Client: The target is a FERM domain-containing protein from Schistosomatidae, possibly a single domain of it.

Target sequence: MIESSRPFIWIRFGDNKKALVNMWCSFEILINHIISVCEIDPEMTFDLCDTSGRLLGLTDAQIYQQSIQNLEGGAVYILVAIEDKPDQQVSIRPLLENIEQHYPNLTELILQNLHDKTDRFSKKKHAKKLPITPKLATSRKTKK

Starting minibinder sequence: SLSEKIERLINKGFSEKYEVYEDEDGEVVFMALVLKKDNDIFSFPSDKENFTEEDVEAQLEELIKAQ

The two are predicted to dock like this:
């Protein structure tokens, strides 16, 4: 059951920071907005994680519509970095400091969800390169 | 009014910033008001095209009450 839209989510990140972010926009705008508000390195691959350790899948442009539909208005998400390891392993690192103090089971839940996913859907892998280039062309200073 | 509520928050120590999102042709497609105080960041749409101002006002009012 989907409530009528709540256009906002909460993102936890950094040193006990939280951001309320509007999600009623195109996928590209949402990604750039999150990058700007959370001051994420534009070259970093990131995702959102719910409090149950489930990744949203924002980095996969082939399923971004499903990722947007999975966003729950008013919910809390934790910002995470996705790091590709040499062994085709994916490392998920929460970008909220003191994560064990705020969400003591979250890291373990993330690992469990990753293992379940790789067991079931390892036959077709997405190149999950970040095909979304942050086009934060905030050119307000150089407008002509 | 949105302006009155924003002014109250600025008087409470929030900083105000507008983020502008443009398409590849340089046309503005979305704008957001960003209010920031300490570790809290609140991002609100400030473009009235496809967004209800009542939702934004309600959230600003809740923010004012929390101060």
């Amino acid at each position: 059951m989907i409530e009528s839209s709540r256009p906002f989510i909460w993102i936890r990140f950094g040193d006990n920071k939280k951001a309320l972010v509007n999600m009623w926009c195109s996928f590209e705008i949402l990604i750039n907005h999150i990058i700007s508000v959370c001051e994420i390195d534009p070259e970093m691959t990131f995702d959102l994680c719910d409090t149950s350790g489930r990744l949203l899948g924002l980095t996969d442009a082939q399923i971004y519509q499903q990722s947007i539909q999975n966003l729950e208005g008013g919910a809390v998400y934790i910002l995470v970095a996705i790091e590709d390891k040499p062994d085709q392993q994916v490392s998920i690192r929460p970008l909220l400091e003191n994560i064990e103090q705020h969400y003591p089971n979250l890291t373990e839940l993330i690992l469990q969800n990753l293992h379940d996913k790789t067991d079931r859907f390892s036959k077709k892998k997405h190149a999950k390169k970040l095909p979304i280039t942050p086009k934060l062309a905030t050119s307000r200073k150089t407008k002509k | 009014s949105l302006s009155e509520k924003i002014e109250r928050l600025i008087n409470k120590g929030f900083s105000e910033k507008y983020e502008v999102y443009e398409d590849e042709d340089g046309e503005v497609v979305f704008m957001a008001l960003v209010l920031k105080k300490d570790n809290d960041i609140f991002s609100f749409p400030s473009d009235k095209e496809n967004f209800t101002e009542e939702d934004v006002e309600a959230q600003l009012e809740e923010l004012i009450k929390a101060q």

Consultant: Every structure and binding effect discussed here is a computed prediction, not a measurement.

Client: Following Phe30→Gly + Ser46→Ala, how does the binder compare with the starting design?

Consultant: It is predicted to bind far better, and becomes the working design. The start cannot be placed reliably on the target. Now Gly30, in the binder's second strand, grazes target Ile29, while Ala46, in the third, lightly meets target Trp24, Cys25 and Ile29. Small side chains may let the sheet settle against this patch, but neither swap can be credited alone.

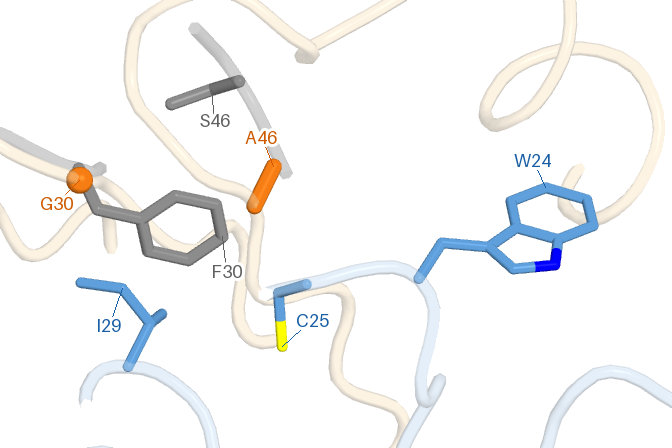
Phe30→Gly + Ser46→Ala, with old side chains in gray overlaid on the new pose, new ones in orange, and target Trp24, Cys25 and Ile29 in blue. Throughout, dashed lines are the polar contacts of just the one model drawn; some don't hold up in repeat predictions, and the text doesn't count them.

Client: Tighter or looser binding after Phe14→Thr + Lys17→Ile?

Consultant: Looser, by prediction, so neither is kept. Binder Phe14, in a loop, brushes target Arg140 and Thr142, whereas threonine makes no lasting contact. In the first strand, Lys17 skims target Thr138 and Ser139, while isoleucine rests on Arg140. The pose shifts, and binder Glu16 and Tyr18 gain backbone hydrogen bonds to target Lys143 and Lys141. The strand may have slipped into a less favorable pairing.

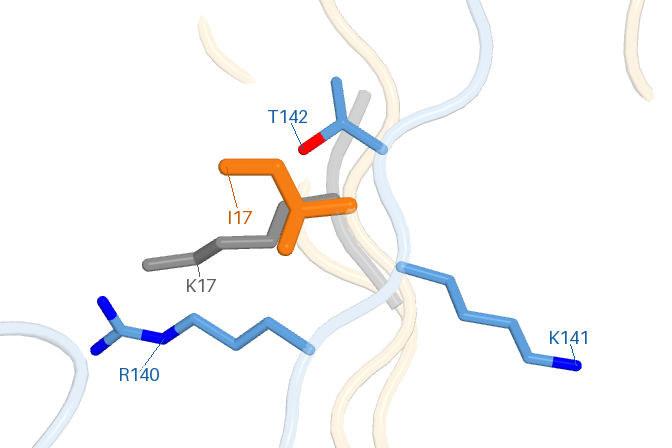
Lys17→Ile beside target Arg140, Lys141 and Thr142, with the old binder overlaid on the new pose.

Client: After Glu16→Leu, does binding go down?

Consultant: Yes, predicted binding goes down, and the glutamate stays. From the binder's first strand, Glu16 holds target Arg140 through a salt bridge and a backbone hydrogen bond. Leucine keeps neither, and a new contact between binder Asp40 and target Lys18 does not compensate. The charge pairing probably helps hold the backbones together.

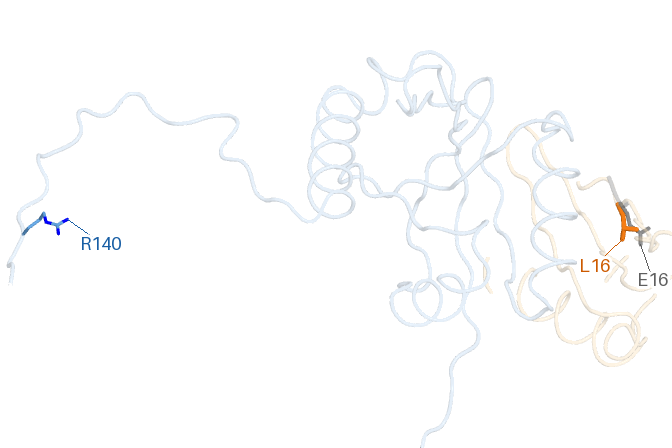
Glu16→Leu beside target Arg140.

Client: Is the Ala32→Leu design going to bind worse?

Consultant: Yes, far worse in the prediction, so it is dropped. Ala32, in the binder's second strand, only just reaches target His33. With leucine there, the binder has no dependable pose. That leaves no new contacts to interpret, though the larger side chain plausibly lacks room against the target helix.

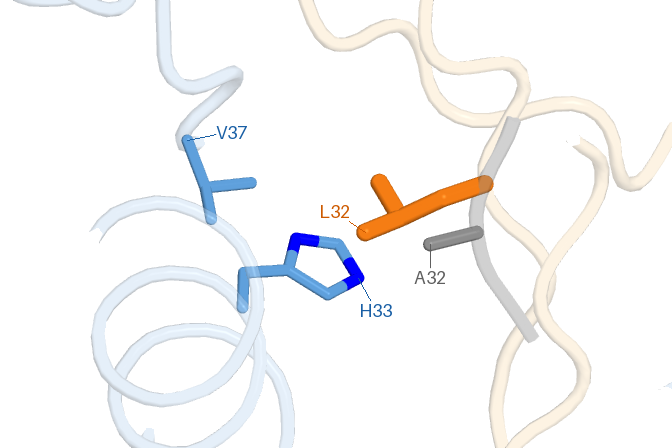
Ala32→Leu beside target His33 and Val37.

Client: Say what Ile41→Met does to the interaction.

Consultant: It loosens the modelled interaction, so isoleucine remains. Either residue, in the binder's third strand, nestles against target Phe13, Ala19 and Val37 and forms backbone hydrogen bonds with Lys18 and Leu20. The contacts therefore don't explain the loss. Isoleucine's branched side chain may support a strand better than flexible methionine does.

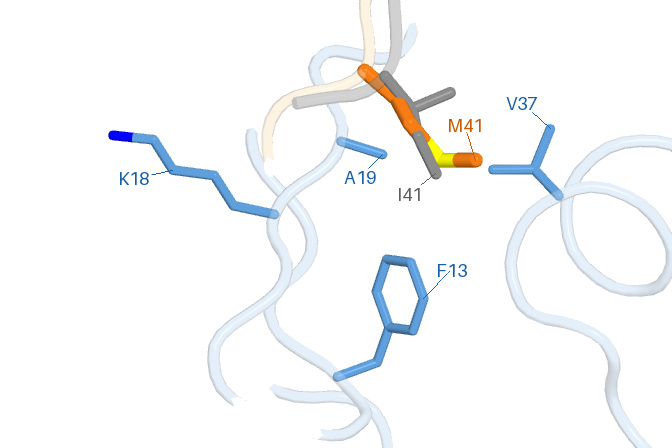
Ile41→Met among target Phe13, Lys18, Ala19 and Val37.

Client: Following Val29→Asp + Gly30→Met, how does the binder compare with the working design?

Consultant: It is predicted to bind far worse, and both swaps are discarded. In the binder's second strand, Val29 lies against target Ile132, but aspartate meets target Ile29 instead. Methionine presses on target Cys25 and Ile29, where glycine only grazes the latter. The pose moves, binder Ser43 loses hydrogen bonds to target Leu20 and Asn22, and binder Pro45 leaves target Cys25. Crowding at position 30 would fit the poor start with phenylalanine, though a charge among nonpolar neighbors could also hurt.

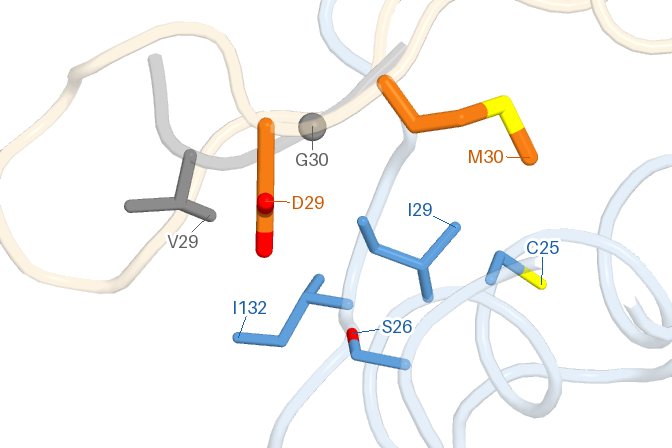
Val29→Asp + Gly30→Met near target Cys25, Ser26, Ile29 and Ile132.

Client: Tighter or looser after Glu7→Pro + Glu19→Arg?

Consultant: Looser, as computed, so the working design stands. Glu19, in the binder's first strand, hydrogen-bonds to target Ser36; arginine does too, and also bonds to that residue's backbone. Binder position 7 has no stable target contact before or after. It lies in the first helix, however, which proline could disrupt. The two effects are not separated here.

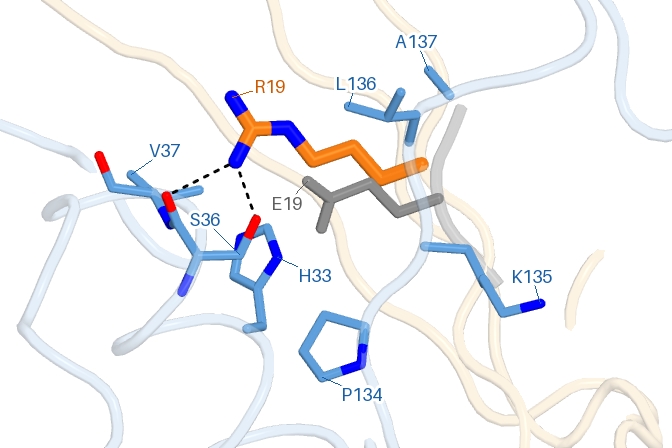
Glu19→Arg near target His33, Ser36 and Leu136.

Client: Does binding drop after Glu19→Lys?

Consultant: No, it is predicted to stay level, and the swap is not adopted. Lysine preserves the hydrogen bond to target Ser36 and also leans against that residue. Since reversing the charge changes so little, charge seems unimportant at this binder position.

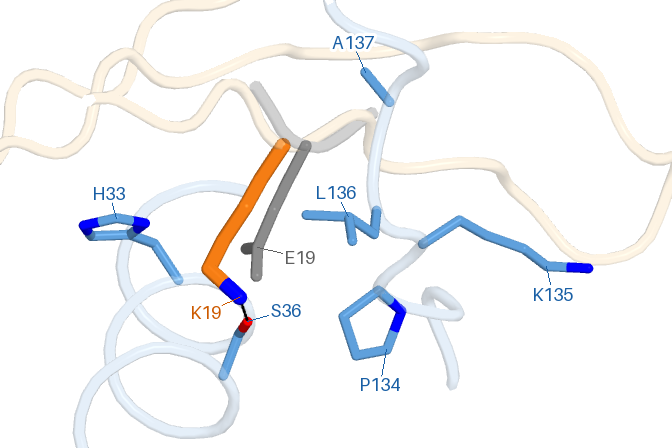
Glu19→Lys near target His33, Ser36 and Leu136.

Client: Will the Glu19→Asp + Glu24→Leu design bind worse?

Consultant: No, about equally in the prediction, and the working design is unchanged. The shorter aspartate still hydrogen-bonds to target Ser36. In a binder loop, Glu24 rests on target Pro131, while leucine merely brushes target Lys135. That loop contact looks dispensable, unless the swaps offset each other.

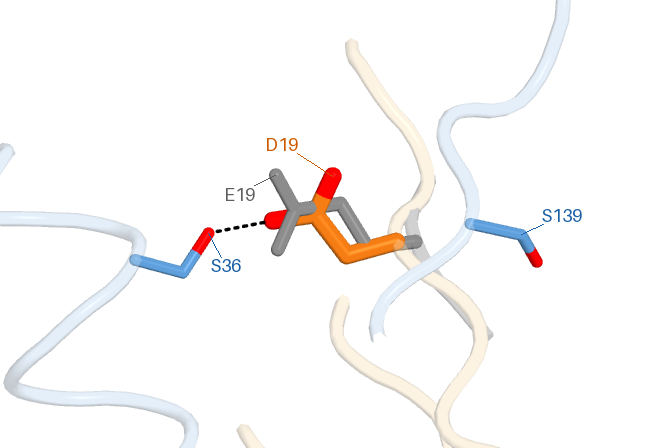
Glu19→Asp with target Ser36 and Ser139, the old binder overlaid on the new pose.

Client: What does Glu19→Leu do to the interaction?

Consultant: It tightens the predicted interaction and joins the working design. Leucine gives up the hydrogen bond to target Ser36 and settles against target Leu136, while neighboring binder Val20 gains contact with target Lys135. Nonpolar contact seems worth more here than a hydrogen bond for which water can compete. That would also explain why lysine and aspartate bring no evident gain.

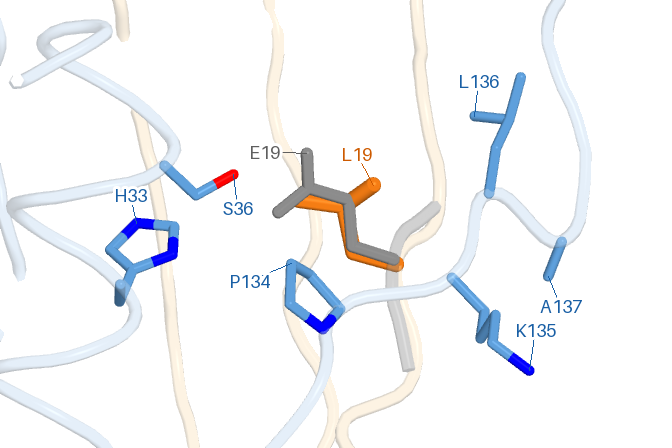
Glu19→Leu near target Ser36, Lys135 and Leu136.

Client: With Ile10→Pro + Lys17→Gln, how does binding compare with the working design?

Consultant: It is computed to be worse, so neither carries forward. Ile10, in the binder's first helix, lies against target Arg140 and Lys141, and its backbone hydrogen-bonds to Thr142. Proline loses all of this, whereas binder position 17 touches target Leu136 as either lysine or glutamine. Elsewhere, binder Gln59 gains target Asn22, but binder Val20 and Pro45 lose their packing with target Lys135 and Val21. Proline in a helix is the likelier cause, though it is not isolated.

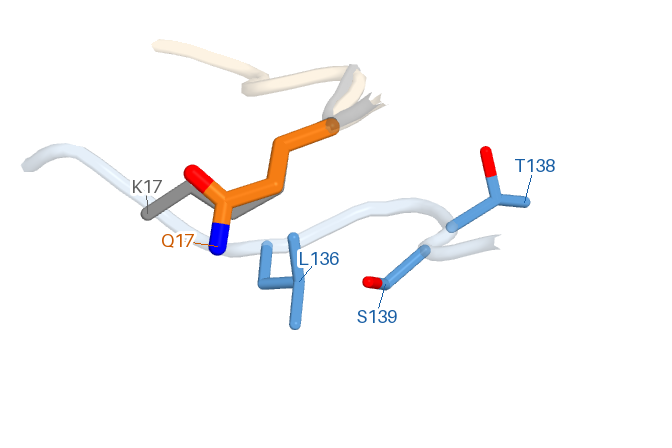
Lys17→Gln beside target Leu136, Thr138 and Ser139.

Client: Is binding tighter or looser with Tyr18→Leu + Ser43→Asn?

Consultant: Looser, the prediction says, and both are set aside. Leucine keeps the first strand's backbone bonds to target Ala137 and Thr138 and adds packing against Ala137. Asparagine keeps the third strand's bonds to target Leu20, Asn22 and His33 and also reaches Val21. Binder Ala32 gains contact with target His33, while binder Phe44 leaves target Asn22. These contacts offer no clear explanation for the decline.

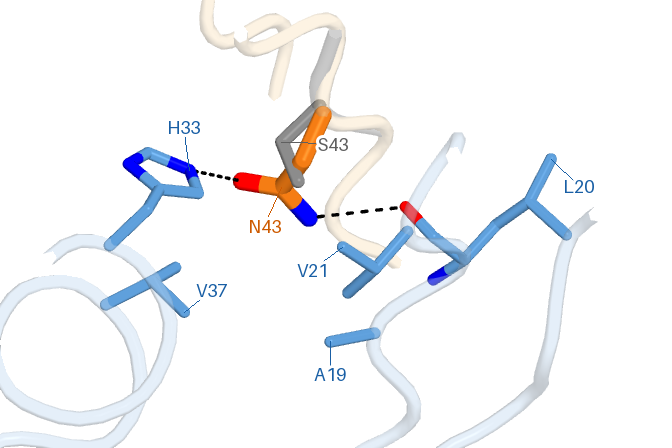
Ser43→Asn among target Leu20, Val21 and His33.

Client: After Tyr21→Phe, does binding fall?

Consultant: Yes, predicted binding falls sharply, so tyrosine stays. Both rings, on the binder's first strand, fit among target Ile29, Asn32, His33, Ile132 and Pro134. Phenylalanine lacks the hydroxyl, so the hydrogen bond to target His33 disappears; binder Pro45 also loses touch with target Val21. That hydrogen bond appears to be an anchor that ring packing cannot replace.

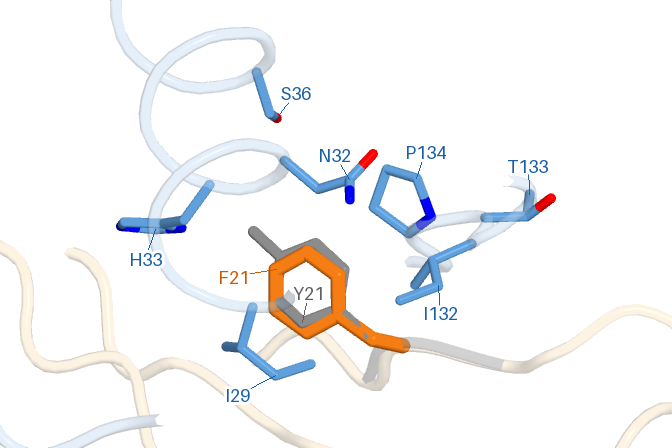
Tyr21→Phe among target Ile29, Asn32, His33, Ile132 and Pro134.

Client: Is the Asp55→Gly design going to bind less well?

Consultant: Yes, it is expected to bind worse and is not kept. Asp55, in the binder's second helix, rests against target Trp24, and glycine has no side chain to do so. Binder Val20 and Phe44 also lose packing with target Lys135 and Asn22. Besides removing a contact, glycine may make the helix less stable.

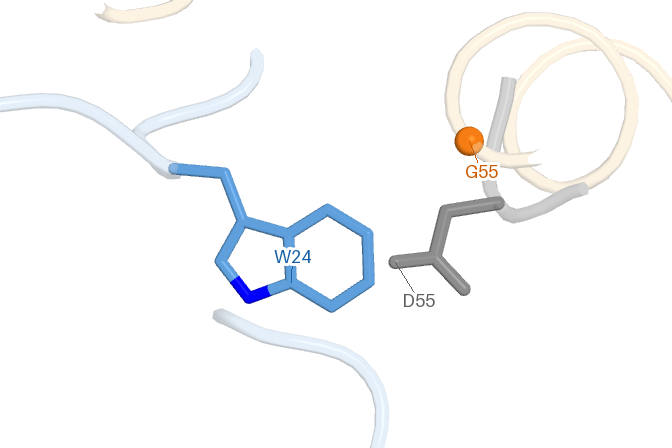
Asp55→Gly beside target Trp24.

Client: Say what Leu63→Phe does to the interaction.

Consultant: It tightens the modelled interaction and enters the working design. Leu63, in the binder's second helix, makes no sustained contact, whereas phenylalanine reaches target Trp10 and Leu20. Binder Gln59 gains target Phe8 and Asn22, and the backbone of binder Pro45 hydrogen-bonds to that asparagine. In exchange, binder Phe42 and Asp47 lose packing with target Trp10 and Ser26. The larger ring probably lets the helix cover a hydrophobic patch beyond leucine's reach.

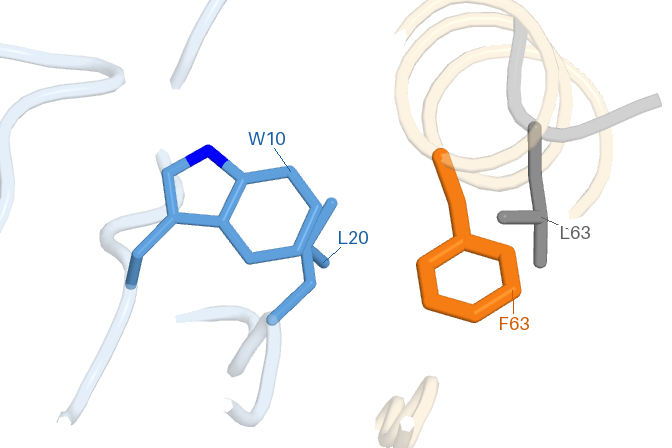
Leu63→Phe beside target Trp10 and Leu20, with the old binder overlaid on the new pose.

Client: Following Asn11→Gln, how does the binder compare with the working design?

Consultant: It is predicted to bind comparably, so asparagine is retained. Either amide, on the binder's first helix, only skims target Thr142. A little extra length apparently matters little at this edge of the interface.

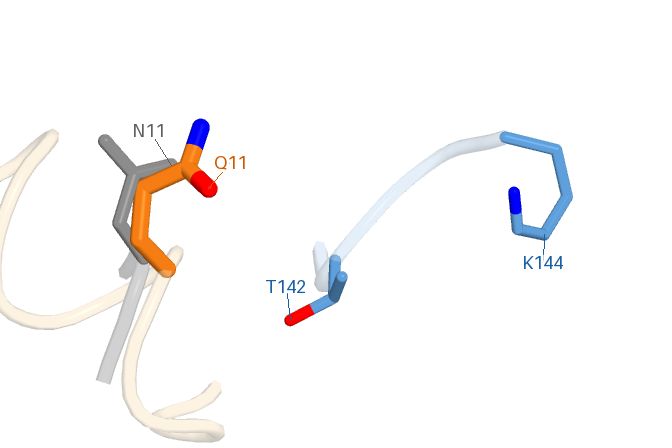
Asn11→Gln near target Thr142 and Lys144.

Client: Tighter or looser after Val20→Tyr?

Consultant: Neither, really, in the prediction, and valine stays. The first strand keeps its backbone bond to target Lys135, while the side chain's contact moves from that lysine to target Ala137. Binder Leu19, Tyr21 and Val29 gain target Pro134, Thr133 and Ile29, respectively. However, binder Tyr21 and Glu24 lose target Asn32 and Pro131, and binder Glu22 loses its backbone bond to target Thr133. Gains and losses seem to cancel.

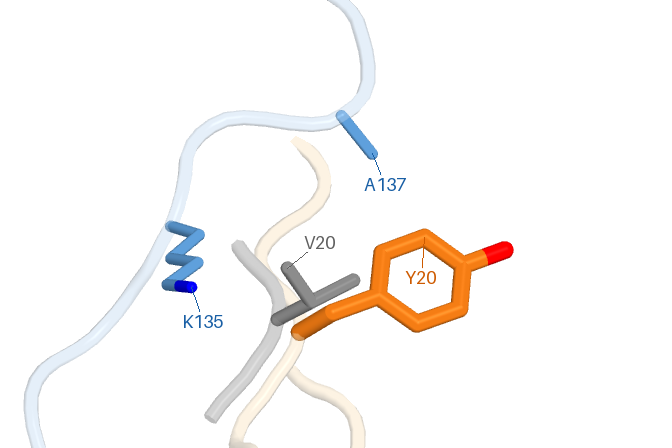
Val20→Tyr beside target Lys135 and Ala137.

Client: Does binding go down after Phe42→Lys?

Consultant: Yes, computed binding goes down a great deal, and the swap is rejected. Both residues, in the binder's third strand, lie against target Leu20, but lysine brings a charge to a hydrophobic patch, which is probably costly. Binder Phe44 moves from target Asn22 to Phe8, binder Tyr21 loses target Ile29, and binder Glu7 loses a salt bridge with target Arg140. Such scattered changes suggest the ring also supports the binder's shape.

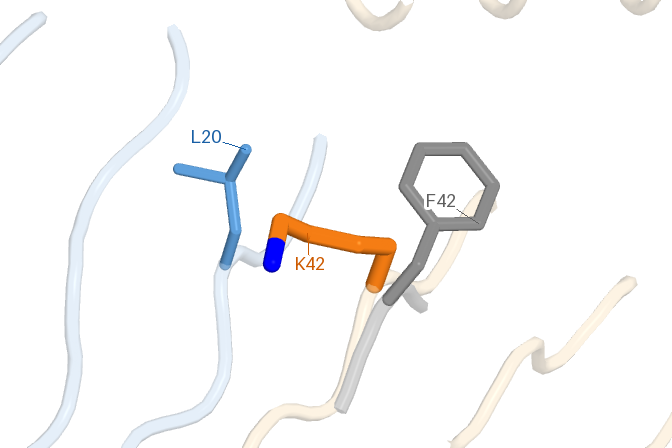
Phe42→Lys beside target Leu20.

Client: Which design is best overall?

Consultant: The one carrying Phe30→Gly + Ser46→Ala + Glu19→Leu + Leu63→Phe. It is predicted to bind far better than the start, with a confidently modelled interface.

Its sequence: SLSEKIERLINKGFSEKYLVYEDEDGEVVGMALVLKKDNDIFSFPADKENFTEEDVEAQLEEFIKAQ

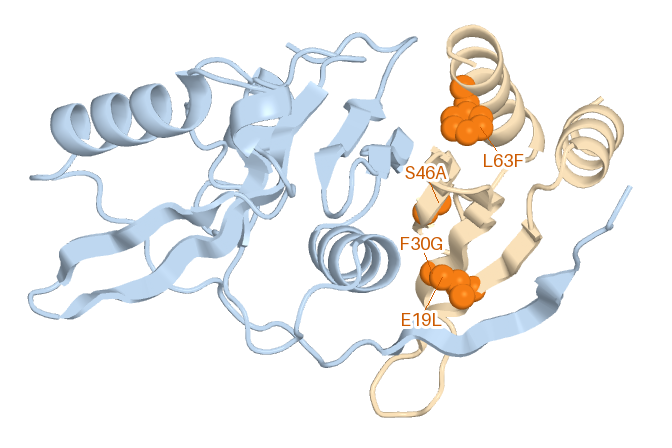
The whole final complex, with the target pale blue, the binder pale orange, and side chains that differ from the start as orange spheres.

Client: What does this target want from a binder?

Consultant: The predictions favor backbone pairing along both edges of the binder's sheet: the first strand with the target stretch from Thr133 to Arg140, and the third with target Lys18 to Asn22. On the first strand, they favor tyrosine at 21, bonding to target His33; glutamate at 16, facing target Arg140; and nonpolar leucine at 19, against target Leu136. Across the sheet, they favor branched isoleucine at 41 against target Phe13 and Ala19, and aromatic rings at 42 and helix position 63 around target Leu20, the latter also reaching Trp10.

Near the target helix, they favor small residues at binder position 32 and probably 30, with alanine at 46 supported only as part of a pair. Binder positions 11, 20 and apparently 24 tolerate the swaps tried. The predictions argue against bulk at 32, a positive charge at 42, removing the hydroxyl at 21, glycine at helix position 55 and, less certainly, proline in the first helix.